A glutamine lies midway along a β-strand of the target, a DUF4252 domain-containing protein from Bacteroidota. Such a residue can offer a partner three things: a backbone for strand pairing, methylene groups for packing, and a terminal amide for hydrogen bonding.

Target sequence: MKTHIYLTLIYLNIFFNLNAQTGIAGNEQYNSYEQCIYIDNLAQKLTPDIFVSLYYSKLKTSDFKTSQVIDTIHQKREVHTYTKKAKDGYLFVNKSIMDKIRGLDYDLDKLKVSYVYNNKAVTTKEDVMRIIKLRKKHTQIFKILQDKQPGVITVYIFDK

Starting minibinder, 64 residues: GVIKLDHKELLELLKKYGGKPEFKSLPEALHVIFEYLKDKNIEKKKVKIEEDDGKFKAEIYLKN

In silico complex, binder last:
């Protein structure tokens, strides 16, 4: 129950910023743009529930920085939230996942990410924080696969 | 080309186009940037604006 409330609050905060923008003159022309919402380089809809419940739901607004990108060529409005504890390895992994998915015409509403680190799935807060704090110089992405279970994209990560 | 505006530069635009001493939100910063670009007849392909702890900065990517 609390996980859904906090995920909704994070999503609502991002959405509120977009809606406030629509109420200011000179911004109406972007209301019809495709809206893409990213948290730490990963599309918000793909965020694993365990990361929401153990990490994202516990953050305050001072733990974020935000940006918006208005792309007039592709008619897209991107909202990016970056959490201050996330390190460059985590951001790199998430961007690599998005790059793989973006070349395929997936329904993002039906997909979730699963992280596997040194052959171990993420099950504890310590596991979550280890992924959040990955440094790119110590991180190797072995592969990114859609599992036999529909709707899961699994990224396999090792130390290097 | 890219136009980069730091917080101080954005505040000067806010005074000129918005009549206010401080930004409260990303939409206010975007509005001011769009008024500036309109006034200077500058076409853009991408506008990025970042907010961190009440400080704003922007990057404006120009066509061509």
């Amino acid at each position: 129950m609390k996980t859904h409330i906090y995920l909704t609050l994070i999503y609502l905060n991002i959405f509120f910023n977009l809606n406030a923008q629509t109420g200011i003159a000179g911004n109406e022309q972007y209301n019809s743009y495709e809206q893409c919402i990213y948290i730490d380089n990963l599309a918000q809809k793909l965020t694993p529930d365990i990361f929401v419940s153990l990490y994202y739901s516990k953050l305050k607004t001072s733990d974020f920085k935000t940006s918006q990108v208005i792309d007039t060529i592709h008619q897209k409005r991107e909202v990016h939230t970056y959490t201050k504890k996330a390190k460059d390895g985590y951001l790199f992994v998430n961007k690599s996942i998005m790059d793989k998915i973006r070349g395929l015409d997936y329904d993002l509403d039906k997909l979730k990410v699963s992280y596997v680190y040194n052959n171990k799935a993420v099950t504890t807060k310590e596991d979550v924080m280890r992924i959040i704090k990955l440094r790119k110089k110590h991180t190797q992405i072995f592969k990114i696969l859609q599992d036999k279970q529909p709707g899961v994209i699994t990224v396999y990560i090792f130390d290097k | 080309g890219v136009i980069k505006l730091d917080h101080k530069e954005l505040l000067e635009l806010l005074k000129k186009y918005g009549g206010k001493p401080e930004f409260k939100s990303l939409p206010e910063a975007l509005h001011v940037i769009f008024e500036y670009l309109k006034d200077k007849n500058i076409e853009k392909k991408k506008v990025k604006i970042e907010e961190d702890d009440g400080k704003f900065k922007a990057e404006i990517y120009l066509k061509n």

Each variant carried one mutation in the binder and was compared with the reference, the best design up to that point. All structures and outcomes were predicted by computation, and none was tested experimentally.

## Variant 1: K48E

The takeaway for K48E was that predicted binding deteriorated. The mutation reversed a charge on the binder's second strand. Neither the starting design nor the variant could be placed reliably on the target, so no contact explained the loss.

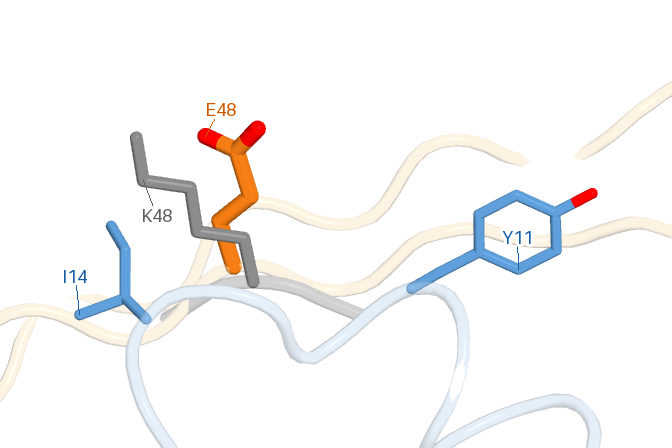
K48E near target Y11 and I14, with the old binder laid onto the new pose, the old side chain gray, the new one orange and target residues blue. Here and below, any dashes link polar atoms that lie close in one sampled model; the description keeps to bonds found in a majority of the models.

## Variant 2: L30Y

What happened to modelled binding with L30Y was that it went down. A bulky phenol replaced a leucine on the binder's second helix. With the pose uncertain before and after, crowding was only a possible cause.

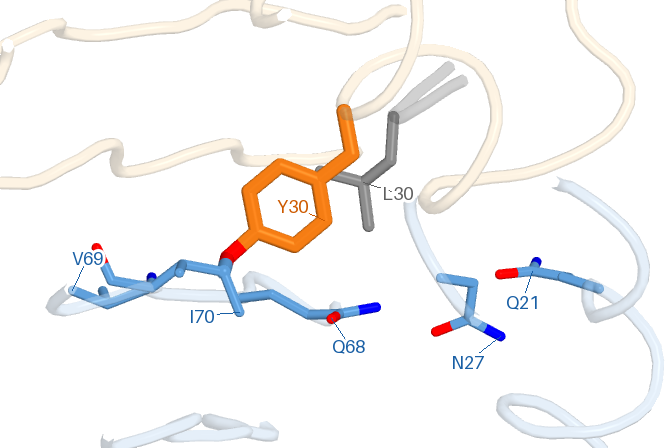
Binder mutation L30Y with target Q21, N27, Q68, V69 and I70.

## Variant 3: I49K

Binding after I49K was predicted to be weaker. The complex remained poorly defined, but exchanging a β-branched, nonpolar residue for a flexible, charged one may have suited the second strand badly.

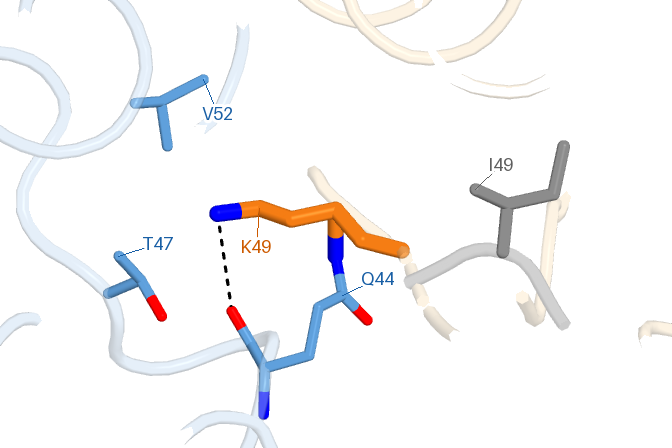
I49K near target Q44, T47 and V52, with the old binder laid onto the new pose.

## Variant 4: D52G

Given D52G, the binder was expected to bind the target worse. Glycine removed a carboxylate from the second strand and allowed more backbone freedom. No dependable pose showed whether either change mattered.

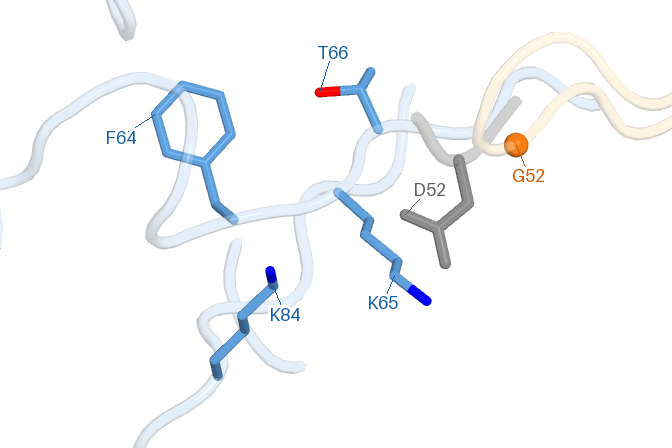
D52G with target F64, K65, T66 and K84.

## Variant 5: E51T

With E51T on the binder, computed affinity decreased relative to the reference. Threonine generally suits strands, yet here on the second strand it did less well than glutamate. The docking stayed unresolved and offered no reason.

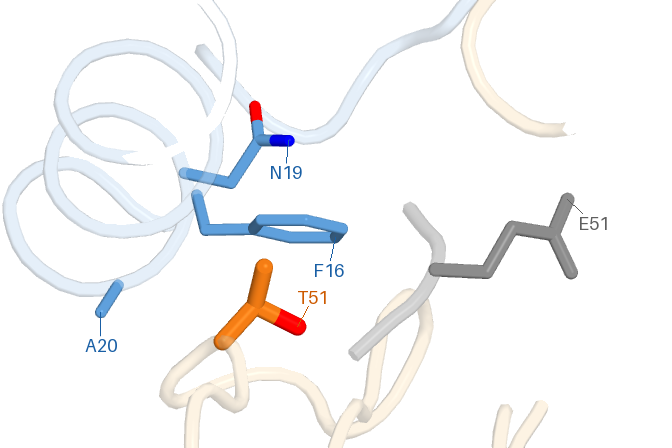
E51T near target F16, N19 and A20, with the old binder superposed on the new pose.

## Variant 6: F34A

It seemed that F34A left predicted affinity lower. The second helix lost an aromatic ring, and with it nonpolar surface that might have been buried, although no contact could be assigned to either residue.

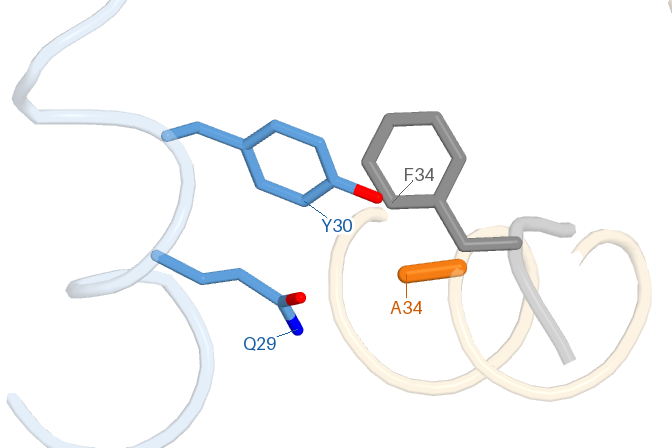
F34A near target Q29 and Y30, with the old binder laid onto the new pose.

## Variant 7: K48G

For K48G, the upshot was that modelled binding deteriorated. Glycine, like the glutamate tried here earlier, removed a positive charge and is a poor strand former. Without a settled pose, the cause remained open.

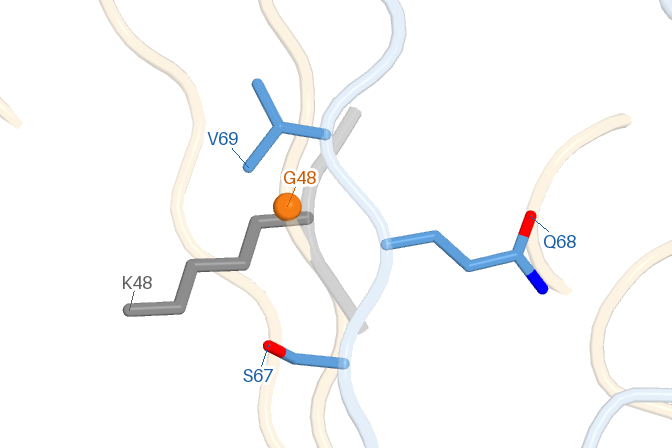
K48G with target S67, Q68 and V69.

## Variant 8: I49N

With I49N, predicted binding went down, and the starting design remained the reference. Again there was no trustworthy placement. Asparagine and lysine had both fared worse than isoleucine, suggesting that this strand position preferred a nonpolar side chain.

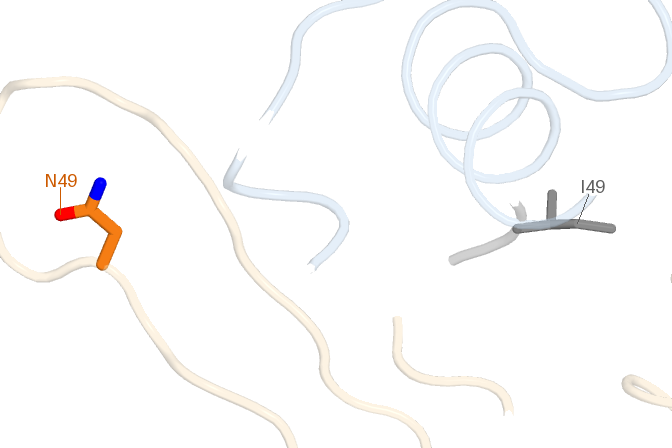
I49N, with the old binder laid onto the new pose and no target residue close enough to draw.

## Variant 9: K44Y

Binding after K44Y was predicted to be far stronger. With lysine in this binder loop there had been no well-defined complex. With tyrosine one emerged, in which the ring rested against T72 in a target loop. A broad, rigid ring plausibly supplied an anchor that the mobile lysine could not. This variant became the reference.

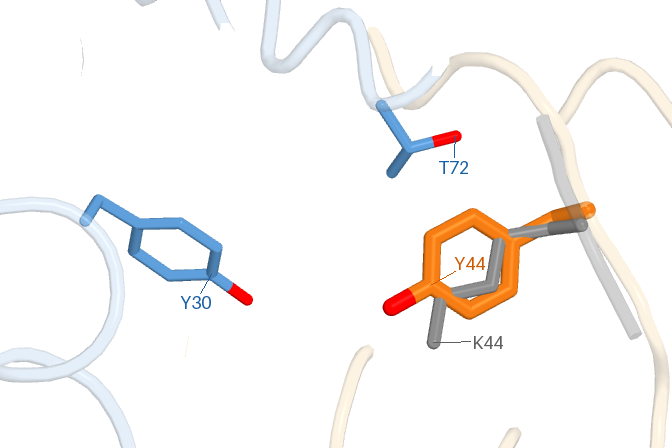
K44Y with target Y30 and T72.

## Variant 10: L30I

Given L30I, the binder was expected to bind far worse. Leucine had reached from the second helix to Q68 and I70 on the target strand, whereas isoleucine lay against N27 in a target loop. The two residues are isomers, so shape was the likely issue: branching nearer the backbone apparently cost the fit against the strand. Leucine was retained.

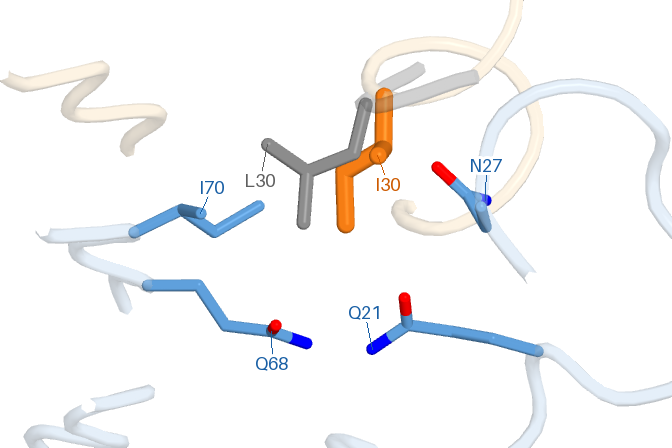
L30I with target Q21, N27, Q68 and I70.

## Variant 11: I49V

With I49V on the binder, computed affinity increased relative to the reference. Both residues made a backbone-to-backbone hydrogen bond with target Q68, so the contacts did not explain the gain. Valine kept the β-branching with one carbon fewer and may have fitted more easily. The mutation was carried forward alongside K44Y.

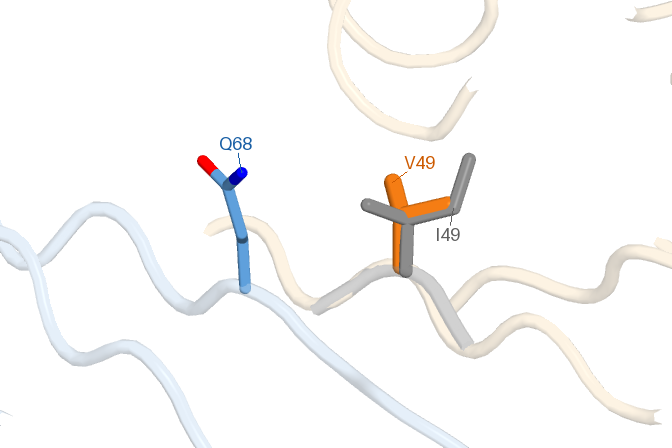
I49V with target Q68.

## Variant 12: P27L

P27L seemed to leave predicted affinity about where it was. Proline, on the second helix, had nestled against target I24, while leucine only grazed target N17 and A20. The position apparently tolerated this exchange, and the reference kept its proline.

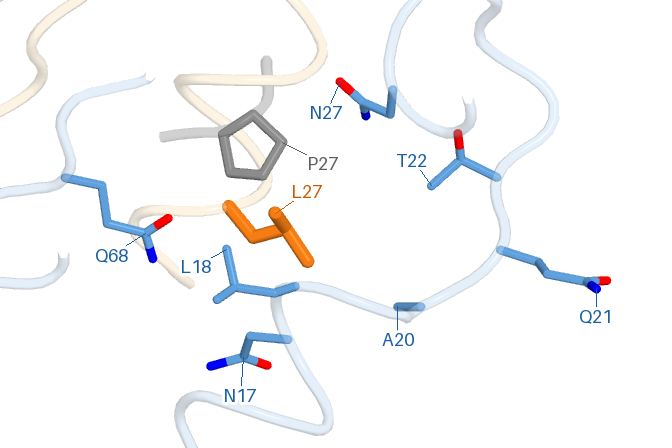
P27L with nearby target residues, including N17, A20 and Q21.

## Variant 13: E50Y

The takeaway for E50Y was that predicted binding deteriorated sharply. The second-strand glutamate had lain against target K65 and S67 and formed a salt bridge with that lysine. With tyrosine, the binder no longer had a reliable placement. Loss of the charge pair was a likely cause, though the ring's bulk may have contributed.

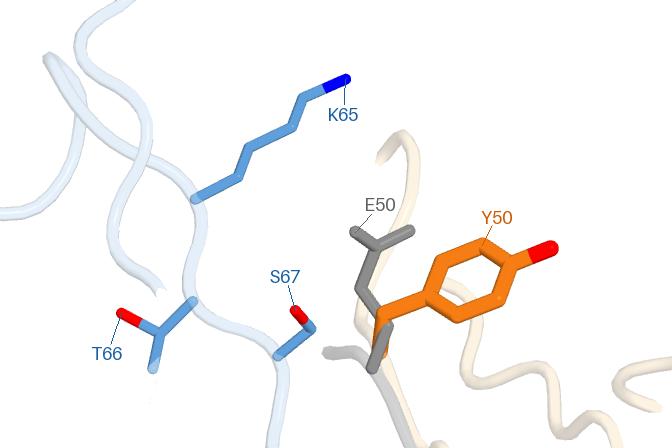
E50Y with target K65, T66 and S67.

## Variant 14: V49Q

What happened to modelled binding with V49Q was that it fell steeply. Glutamine preserved valine's backbone bond to target Q68 and added another hydrogen bond to the same residue. However, binder L26 lost its packing against target S67, and binder L30 lost its packing against target Q68. The longer, polar side chain appeared to gain its bond at the expense of the helix, and valine stayed.

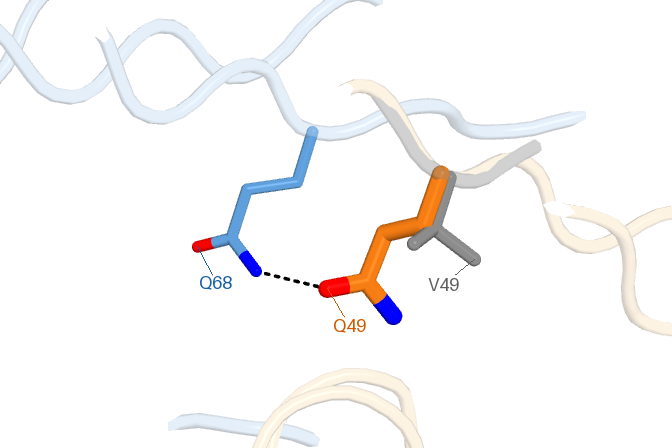
V49Q with target Q68.

## Variant 15: K48S

Binding after K48S was predicted to be about the same. Lysine had leaned on target V69, whereas serine made only glancing contact with target Q68 and V69. Elsewhere, binder H31 gained a hydrogen bond to the backbone of target A25, which may have offset the reduced packing. The reference was unchanged.

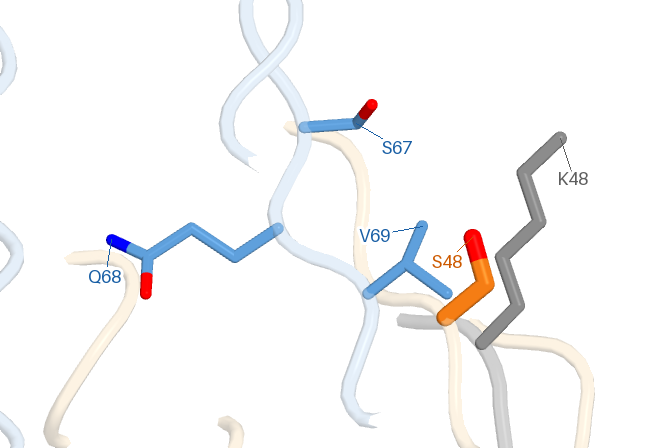
K48S with target S67, Q68 and V69.

## Variant 16: L26I

Given L26I, the binder was expected to bind the target better. Leucine on the second helix had touched target T66 and S67, and isoleucine extended this coverage to Q68. The bond from binder H31 to the backbone of target A25 also appeared. Since that bond had accompanied K48S without a net gain, the broader packing seemed the likelier explanation. This variant became the reference.

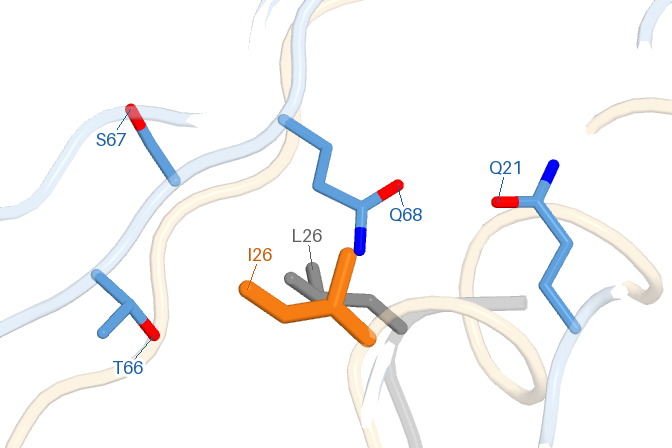
L26I with target Q21, T66, S67 and Q68.

## Variant 17: V49Y

With V49Y on the binder, computed affinity decreased greatly relative to the reference. Tyrosine kept the backbone bond to target Q68 and pressed against that residue, but binder I26 lost its contacts with target T66, S67 and Q68. As with glutamine, a larger side chain here seemed to displace the helix from the target strand.

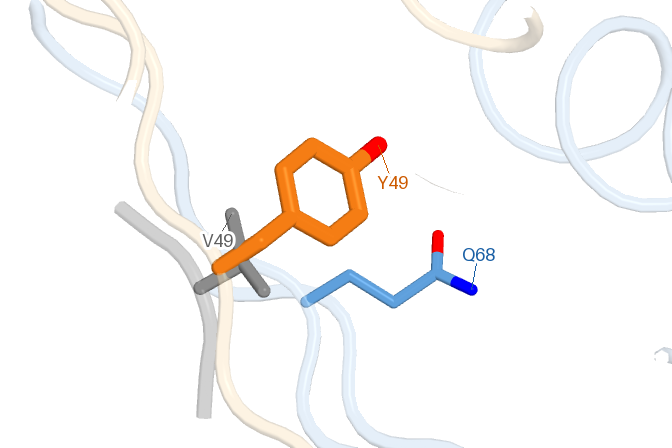
V49Y with target Q68.

## The resulting interface

The best design combined K44Y, I49V and L26I. It had a confidently modelled interface and was predicted to bind far better than the start.

Final sequence: GVIKLDHKELLELLKKYGGKPEFKSIPEALHVIFEYLKDKNIEYKKVKVEEDDGKFKAEIYLKN

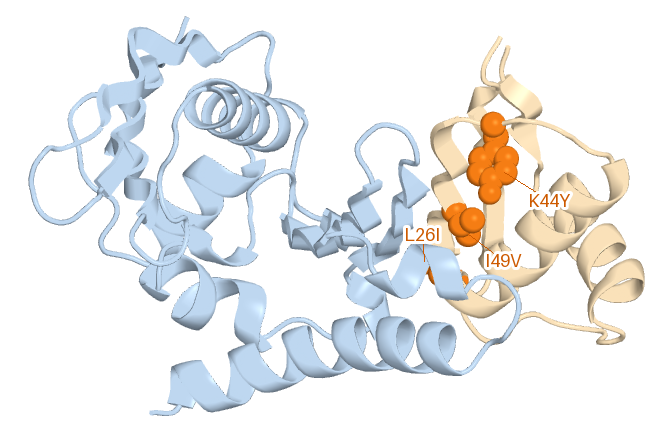
The whole final complex, with the target pale blue, the binder pale orange and the side chains that differ from the start as orange spheres.

The predictions favored a binder that paired its second strand with the target's. Binder K45, V47, V49 and E51 made backbone hydrogen bonds with target T72, I70, Q68 and T66, respectively. At one end, an aromatic residue was preferred over lysine: binder Y44 covered target T72 and, in the final model, hydrogen-bonded to target Y30. At the other end, acidic side chains were favored, with binder E50 and D52 forming salt bridges to target K65 and K84, respectively.

The binder's second helix supplied a largely nonpolar face. The models favored isoleucine at position 26 against target T66 through Q68, leucine at 30 against target Q68 and I70, and phenylalanine at 34 against target N27, Y30 and I70. Binder positions 27 and 48 accepted leucine and serine, respectively, although glutamate and glycine at 48 had weakened predicted binding in the starting design.

The predictions argued against removing the acids at binder positions 50 to 52, trimming the ring at 34, or reshaping the leucine at 30. At position 49 they favored a small, nonpolar, β-branched side chain over polar or bulky ones, probably because it left room for the helix to settle around target Q68.